# Editing a nanobody against ribonuclease P protein

The target is the ribonuclease P protein component from unclassified Gammaproteobacteria.

Target sequence: MSLRRAGPRDASACPSSGVPGRRKRFAKQSRLDHPLEFKRVFRSSHRSVDRLFVAVARVNDKEQARLGLAISKKWVKKAVVRNRLKRQIRESFRKHQTQLAGLDIVVMTNRAPGQPSNKQISESLQNHWLTLLKKCEQSSSQ

Starting nanobody, numbered sequentially: QVQLQESGGGLVQAGGSLRLSCAASGNIFALNSMGWYRQAPGKEREFVAAILGDDLTLYADSVKGRFTISRDNAKNTVYLQMNSLKPEDTAVYYCASRFRRYWGQGTQVTVSS

A model of the two together, with the target as the first chain:
């Protein structure tokens, strides 16, 4: 799987539709932005796969969790759907960020995710976070 | 830096119980989750149990239902209650900080048949 950037993750110029105000932004230090960082995660990572997402994680050398998103136009054609998925992933990550501290995580869509409900997305991501934590904690090597 | 000190190991008959303790000090990030690992002679060190920041617990399948991990945050101490012990539980048990960044010295648990 090749790394893909969906472009800069800068929300300062384009407010989200319909919900102005004091939104918590996805912090810059919590993002995987550089191609080398993505490549490192893919090279040495633990995986969690379900119908909706493929999530991979690697233990990092930092005191915080970091998230990268690779939501492919190939599998999710409509921009509004991709943006909804990205928002849901970021919200779930932020909610669990303390538990995920020390992990670099990349989340991708699986093929043909359909039209999942918000509940299905939330439950899938929670299971992915737990699975990745288990695998990273259960590893016998660093 | 983190310091970890295990205690509570020993010799016990099959079916018996032991409670291991791990007193921890140091970096709060490294103490955000803690775990127990074990190594039997001639085998690789393997995961036993972990407790995460919100007291969510994880167990290896081989110990689920018999072992319980808990902690006392006021004492910076993690416990492993081991019930219904079997000879195959014989190993050196190690306490480890988050993602095994730091290890304790180990405590021997021996289960006789």
């Amino acid at each position: 799987m090749s790394l893909r950037r969906a472009g800069p993750r800068d929300a300062s110029a384009c407010p989200s539709s319909g919900v102005p105000g004091r939104r918590k932004r996805f912090a810059k230090q919590s993002r995987l932005d550089h191609p080398l960082e993505f490549k490192r995660v893919f090279r040495s990572s633990h995986r969690s796969v379900d119908r909706l997402f493929v999530a991979v994680a690697r233990v990092n050398d930092k005191e915080q969790a970091r998230l990268g998103l690779a939501i492919s136009k190939k599998w999710v054609k409509k921009a509004v759907v991709r943006n909804r998925l990205k928002r849901q992933i970021r919200e779930s990550f932020r909610k669990h960020q303390t538990q995920l501290a020390g992990l670099d995580i990349v989340v991708m869509t699986n093929r043909a995710p359909g039209q999942p409900s918000n509940k299905q997305i939330s439950e899938s991501l929670q299971n992915h976070w737990l699975t990745l934590l288990k695998k990273c904690e259960q590893s016998s090597s660093q | 830096q983190v310091q970890l000190q295990e205690s509570g190991g020993g010799l016990v008959q099959a079916g018996g119980s032991l409670r291991l303790s791990c007193a921890a000090s140091g970096n709060i990030f490294a103490l955000n989750s803690m775990g127990w690992y074990r190594q039997a002679p001639g085998k690789e060190r393997e995961f036993v149990a972990a407790i995460l920041g919100d007291d969510l617990t994880l167990y290896a399948d081989s110990v689920k239902g018999r072992f319980t991990i808990s902690r006392d945050n006021a004492k910076n101490t993690v416990y492993l209650q081991m019930n219904s012990l079997k000879p195959e539980d014989t190993a050196v048990y190690y306490c480890a900080s988050r993602f095994r960044r730091y290890w304790g010295q180990g405590t021997q648990v021996t289960v006789s048949s």

All structures and outcomes here come from computed predictions, not from measurements.

## Candidate 1: L58I and Y59R

What happens to predicted binding with L58I and Y59R together?

Result: It likely goes up, and both edits enter the baseline. In CDR2, Leu58 rests against target Lys134, while Ile58 also reaches target Gln138. Binder position 59 makes no lasting contact as either residue, and binder Asn32 loses its hydrogen bond to the backbone of target Thr98. Isoleucine may fit the target helix better, but neither edit can be credited alone.

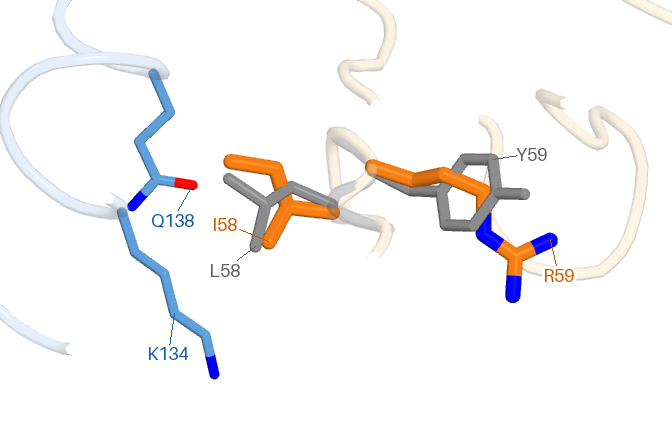
L58I and Y59R near target Lys134 and Gln138, with the old binder laid onto the new pose, old side chains gray, new ones orange and target residues blue. Throughout, dashed lines are the polar contacts of just the one model drawn; the discussion ignores those that don't recur across predictions.

## Candidate 2: N32Y

Would N32Y help or hurt the modelled interaction?

Result: Neither, really, so the baseline keeps Asn32. This CDR1 residue only grazes target Thr98, whereas tyrosine lies against both Thr98 and Gln99. The added contact brings no evident benefit.

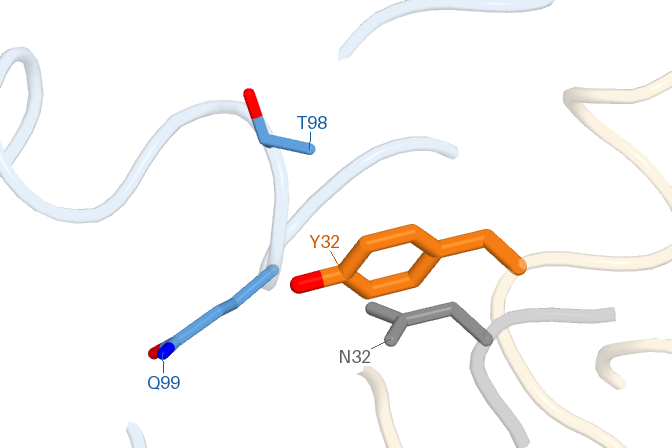
N32Y beside target Thr98 and Gln99.

## Candidate 3: F99Y

Would ordering F99Y give me a better predicted binder than I have now?

Result: No, a much worse one. Phe99 in CDR3 nestles among target Val59, Gly102, Leu103, Cys136 and Glu137, and its backbone hydrogen-bonds to Glu137. With tyrosine, the nanobody cannot be placed reliably. This largely nonpolar pocket may have no room or partner for an added hydroxyl.

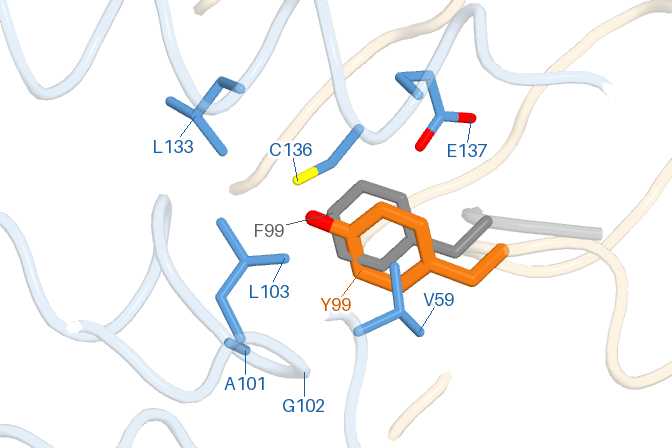
F99Y among target Val59, Gly102, Leu103, Cys136 and Glu137.

## Candidate 4: S33G

What happens to predicted binding in the S33G variant?

Result: It likely goes down. Ser33 in CDR1 brushes target Glu137, and glycine holds no consistent contact. Since so little contact is lost, extra backbone flexibility may be part of the cost.

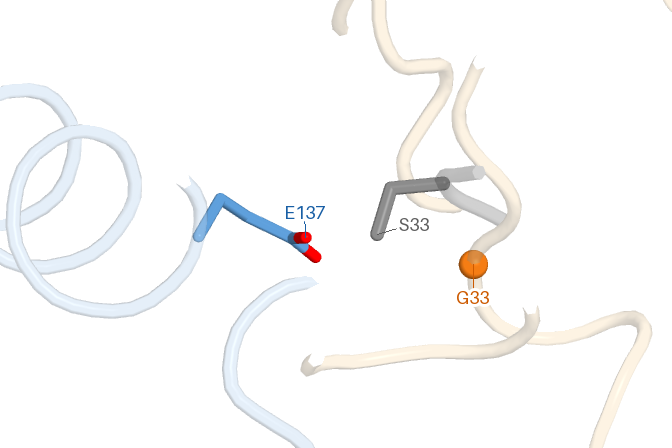
S33G near target Glu137.

## Candidate 5: F99K

Would F99K help or hurt the modelled interaction?

Result: Hurt, severely. The edit removes the ring that sits against target Val59, Gly102 and Leu103, and no dependable binding arrangement emerges. A flexible, charged lysine is probably a poor substitute in these nonpolar surroundings.

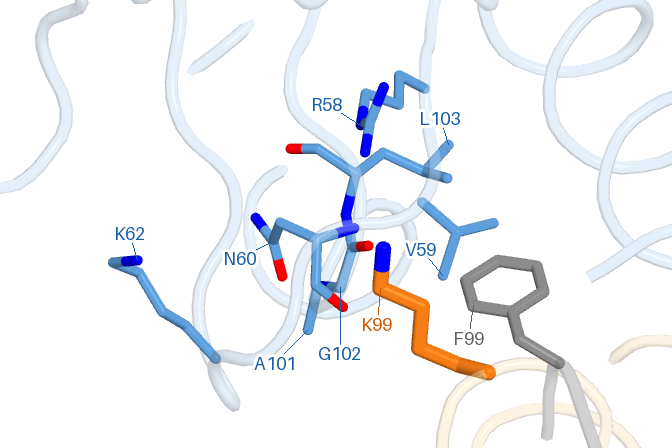
F99K laid onto the earlier design's pose, near target Val59, Asn60, Gly102 and Leu103.

## Candidate 6: R101W

Should I expect a better binder from ordering R101W?

Result: No, a far worse one is predicted. Arg101 in CDR3 hydrogen-bonds to the backbone of target Lys62. Tryptophan instead leans on target Glu63, and the nanobody moves, with framework Tyr37 gaining a hydrogen bond to target Glu137. This polar target loop seems to suit arginine's long, hydrogen-donating side chain better than a bulky ring.

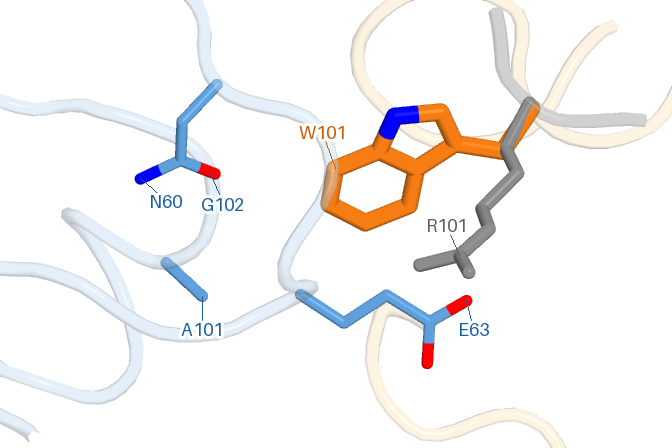
R101W near target Asn60, Glu63, Ala101 and Gly102, with the old binder laid onto the new pose.

## Candidate 7: N27G

What does N27G do to predicted binding?

Result: It likely goes down. In this baseline, Asn27 of CDR1 has no persistent contact with the target, and neither does glycine. Elsewhere, binder Leu52 loses contact with target Glu137. The local contacts do not explain the drop, though a looser CDR1 might.

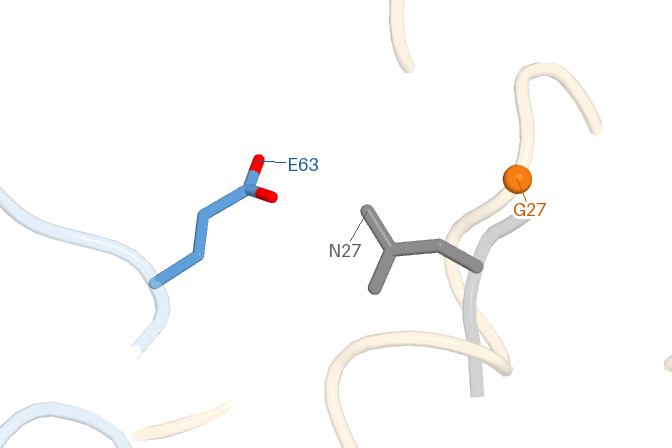
N27G with target Glu63.

## Candidate 8: S33P

Would S33P help or hurt the computed interaction?

Result: Help, and S33P joins the baseline. Proline, like serine, only skims target Glu137, so the contact changes lie elsewhere. Binder Tyr37 gains a hydrogen bond to that glutamate, and binder Phe99 reaches target Leu133. Binder Arg98 trades hydrogen bonds to the target backbone at Gln99 and Ala101 for bonding at Glu63.

Proline restricts the backbone, while glycine frees it. Their opposite outcomes here suggest that a firmer CDR1 helps position its neighbours.

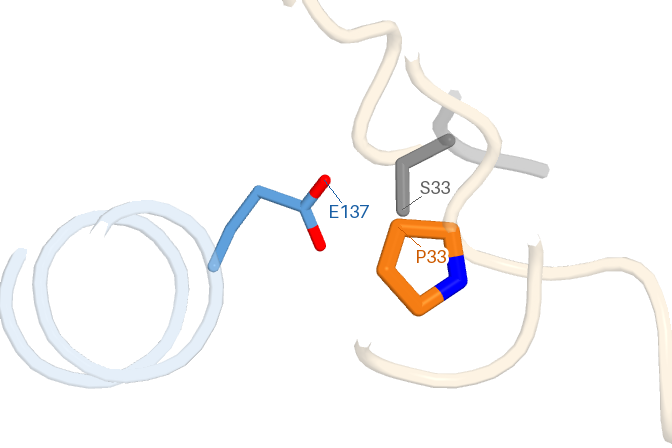
S33P near target Glu137.

## Candidate 9: G35N

Would ordering G35N give me a better predicted binder?

Result: No, a much worse one. Gly35 in CDR1 lies just within reach of target Glu137, and with asparagine the complex becomes uncertain. A side chain here may crowd the glutamate or the surrounding binder residues.

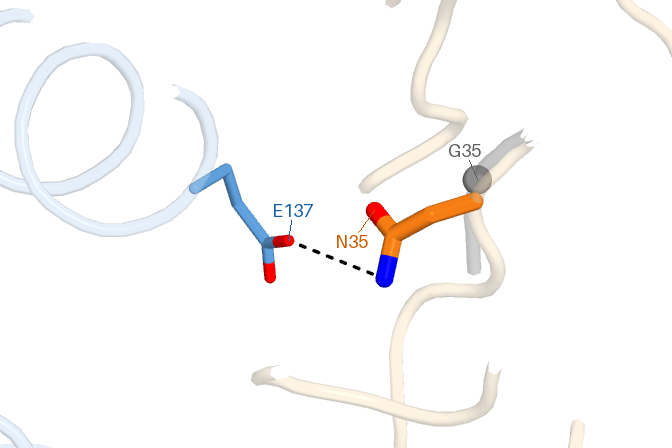
G35N near target Glu137.

## Candidate 10: I58L and R100E

What happens to predicted binding when I58L and R100E are combined?

Result: It likely falls sharply. In the baseline, Ile58 lies along target Lys134, Glu137 and Gln138, while Arg100 in CDR3 hydrogen-bonds to the backbone of target Cys136, Glu137 and Ser139. The variant has no trustworthy placement. Glutamate cannot donate those bonds through its side chain and may be repelled by target Glu137, but its effect cannot be separated from that of I58L.

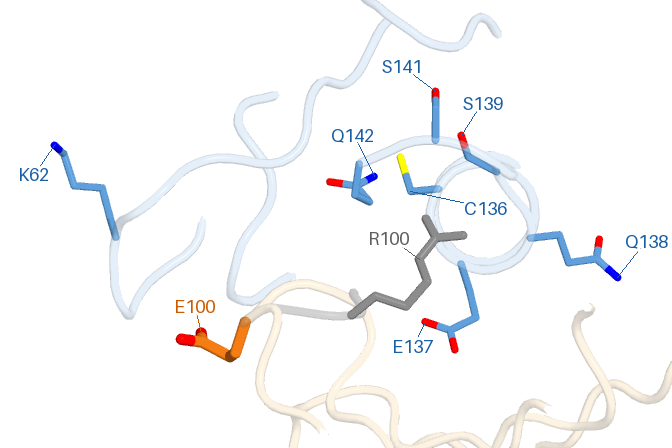
R100E laid onto the earlier design's pose, near target Cys136, Glu137, Gln138 and Ser139.

## Candidate 11: P33W and F99V

Would P33W with F99V help or hurt the modelled interaction?

Result: Hurt, by a wide margin. Binder Pro33 lightly meets target Glu137 and binder Phe99 fills the pocket beside it, but the variant's position is too uncertain to assign contacts. Tryptophan could crowd the glutamate and valine could underfill the pocket. This pair alone cannot tell those explanations apart.

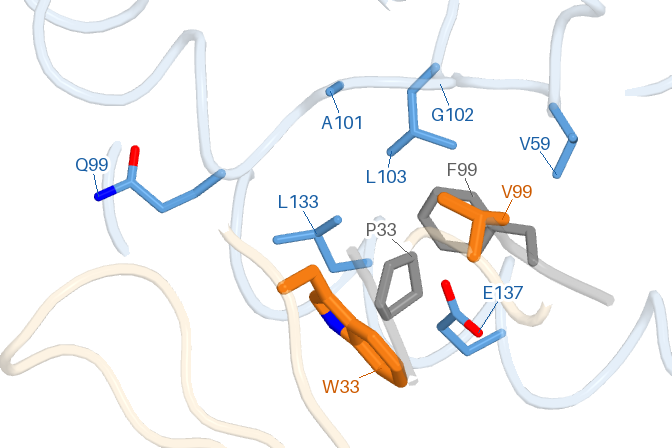
P33W and F99V with target Val59, Gln99, Leu103, Leu133 and Glu137.

## Candidate 12: F99V

Would ordering F99V alone give me a better predicted binder?

Result: No, a far worse one. Of the target residues around the phenylalanine, valine keeps only Gly102. The nanobody repositions, and its Arg100 loses a hydrogen bond to the backbone of target Cys136. A new salt bridge from binder Arg98 to target Glu137 does not compensate. With tyrosine and lysine also faring badly, the pocket appears to need both bulk and nonpolar character.

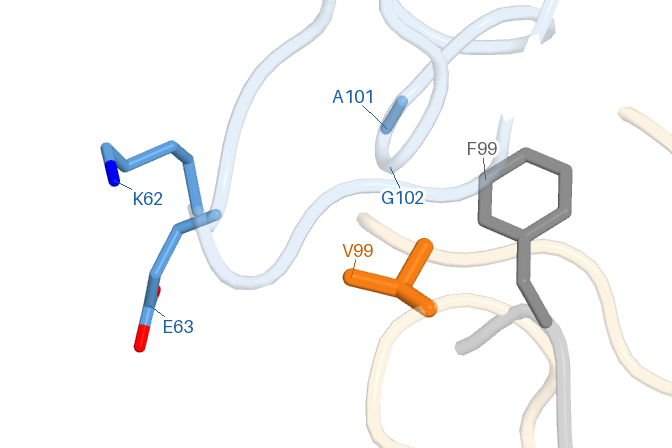
F99V near target Lys62, Glu63, Ala101 and Gly102, with the old binder laid onto the new pose.

## Candidate 13: R101A

What happens to predicted binding in the R101A variant?

Result: It likely drops steeply. Binder Arg101 now rests against target Asp61 and hydrogen-bonds to its backbone, whereas alanine makes no stable contact. As with tryptophan, losing arginine's reach and positive charge beside an acidic loop is a plausible cause.

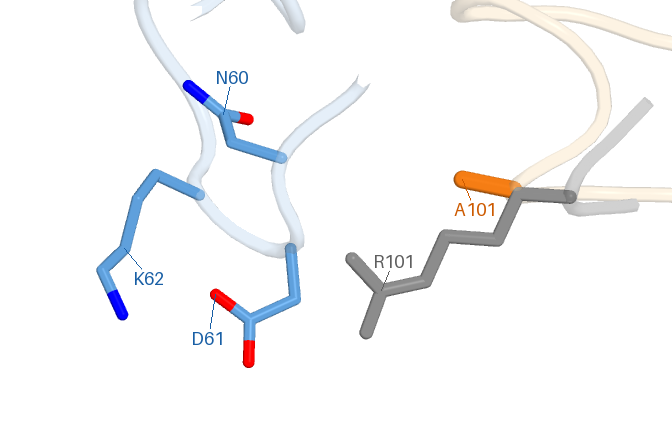
R101A beside target Asn60, Asp61 and Lys62.

## Candidate 14: L52H

Would L52H help or hurt the predicted interaction?

Result: Help, greatly, and L52H enters the baseline. Leu52 in CDR2 contacts target Leu133, Lys134 and Glu137. Histidine keeps Leu133 and Glu137, exchanges Lys134 for Gln99, and adds a hydrogen bond to Glu137. Its ring can both pack and donate a hydrogen bond, which probably suits this partly polar patch.

The nanobody also settles differently, bringing its Phe29, Phe47 and Leu56 against target Glu63, Glu137 and Gln99, respectively. Binder Ile58 lets go of target Gln138, binder Phe99 of target Leu133, and binder Arg98 of the target Glu63 backbone. The gain may therefore reflect more than the new bond.

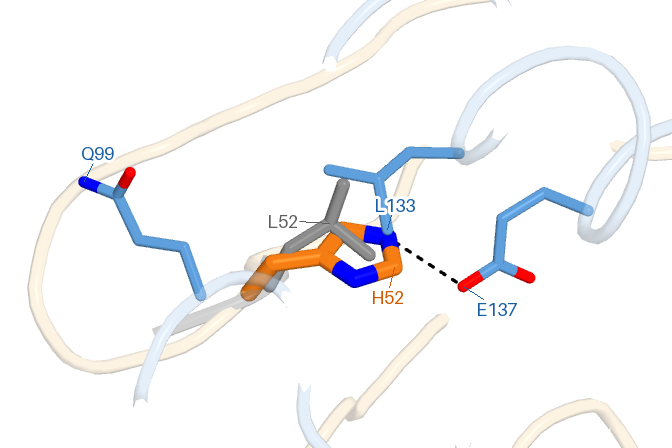
L52H among target Gln99, Leu133 and Glu137, with the old binder laid onto the new pose.

## Candidate 15: I28P

Should I expect a better binder from ordering I28P?

Result: No, a roughly equivalent one is predicted, and Ile28 stays. This CDR1 residue has no regular target partner, and proline only grazes target Glu63. The nanobody moves, and its Arg98 loses a hydrogen bond to target Asn60 and contact with Gly102, at no apparent net cost.

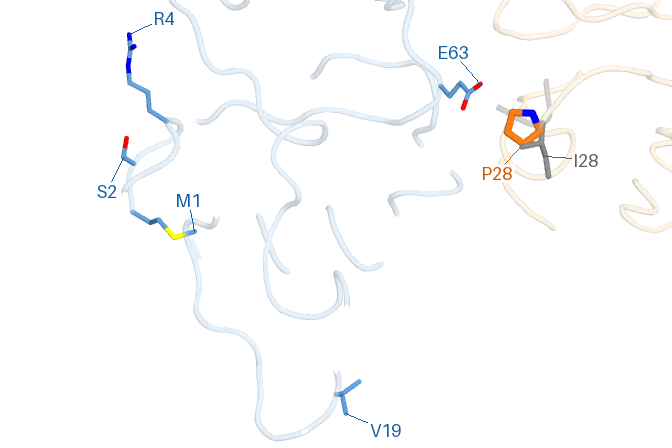
I28P with target Met1, Ser2, Arg4, Val19 and Glu63.

## Candidate 16: R100I

What happens to predicted binding in the R100I variant?

Result: It likely stays put, and the baseline is unchanged. Binder Arg100 forms a salt bridge with target Glu137 and hydrogen-bonds to the backbone of Cys136 and Glu137. Isoleucine instead rests on target Ser140. As the nanobody adjusts, its Tyr37 meets target Ser141, its His52 bonds to the backbone of target Gln99, and its Arg98 leaves target Gly102. The new contacts may offset the lost ones.

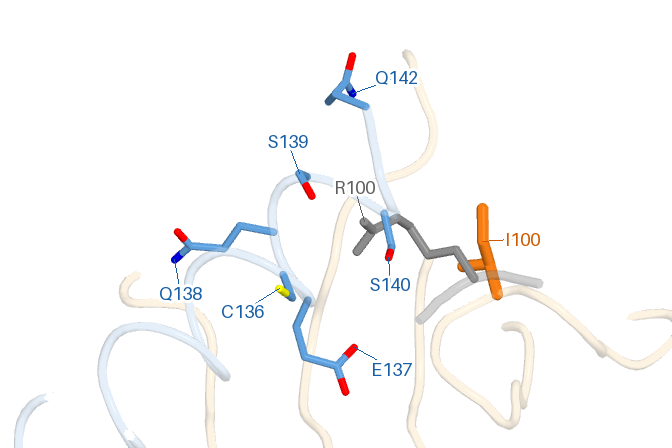
R100I near target Cys136, Glu137, Ser139 and Ser140.

## The final design

The best design carries S33P, L52H, L58I and Y59R. It is predicted to bind far better than the starting nanobody, and its interface is modelled with confidence.

Final sequence: QVQLQESGGGLVQAGGSLRLSCAASGNIFALNPMGWYRQAPGKEREFVAAIHGDDLTIRADSVKGRFTISRDNAKNTVYLQMNSLKPEDTAVYYCASRFRRYWGQGTQVTVSS

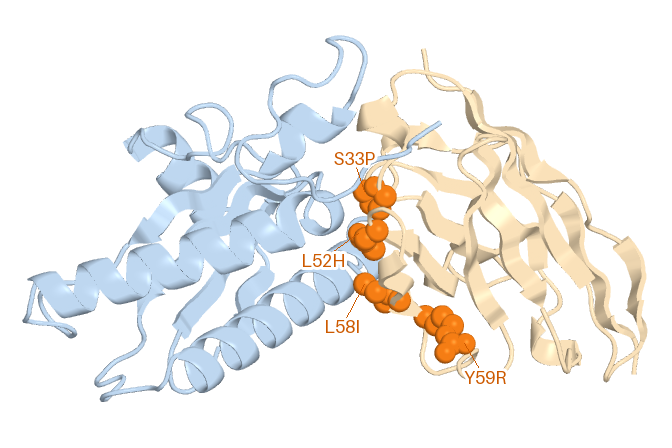
The whole final complex, with the target pale blue, the binder pale orange and the side chains that differ from the start as orange spheres.

## What this target wants from a binder

The predictions favor phenylalanine at binder position 99, in the pocket formed by target Val59, Gly102, Leu103 and Cys136. They also favor surrounding target Glu137 with hydrogen-bond donors: binder His52, Tyr37 and Arg100, although isoleucine is tolerated at 100. Binder Phe47 and Ile58 add nonpolar contact along the same target helix, with the benefit of Ile58 seen only alongside Arg59.

In supporting roles on the binder, the predictions favor proline at 33, glycine at 35 and asparagine over glycine at 27. Arginine is preferred at 101, though it shows no steady contact in the final complex.

They argue against smaller, charged or hydroxyl-bearing replacements for Phe99, alanine or tryptophan at 101, glycine at 33 and asparagine at 35. Glutamate at 100 is also suspect, but is tested only together with I58L.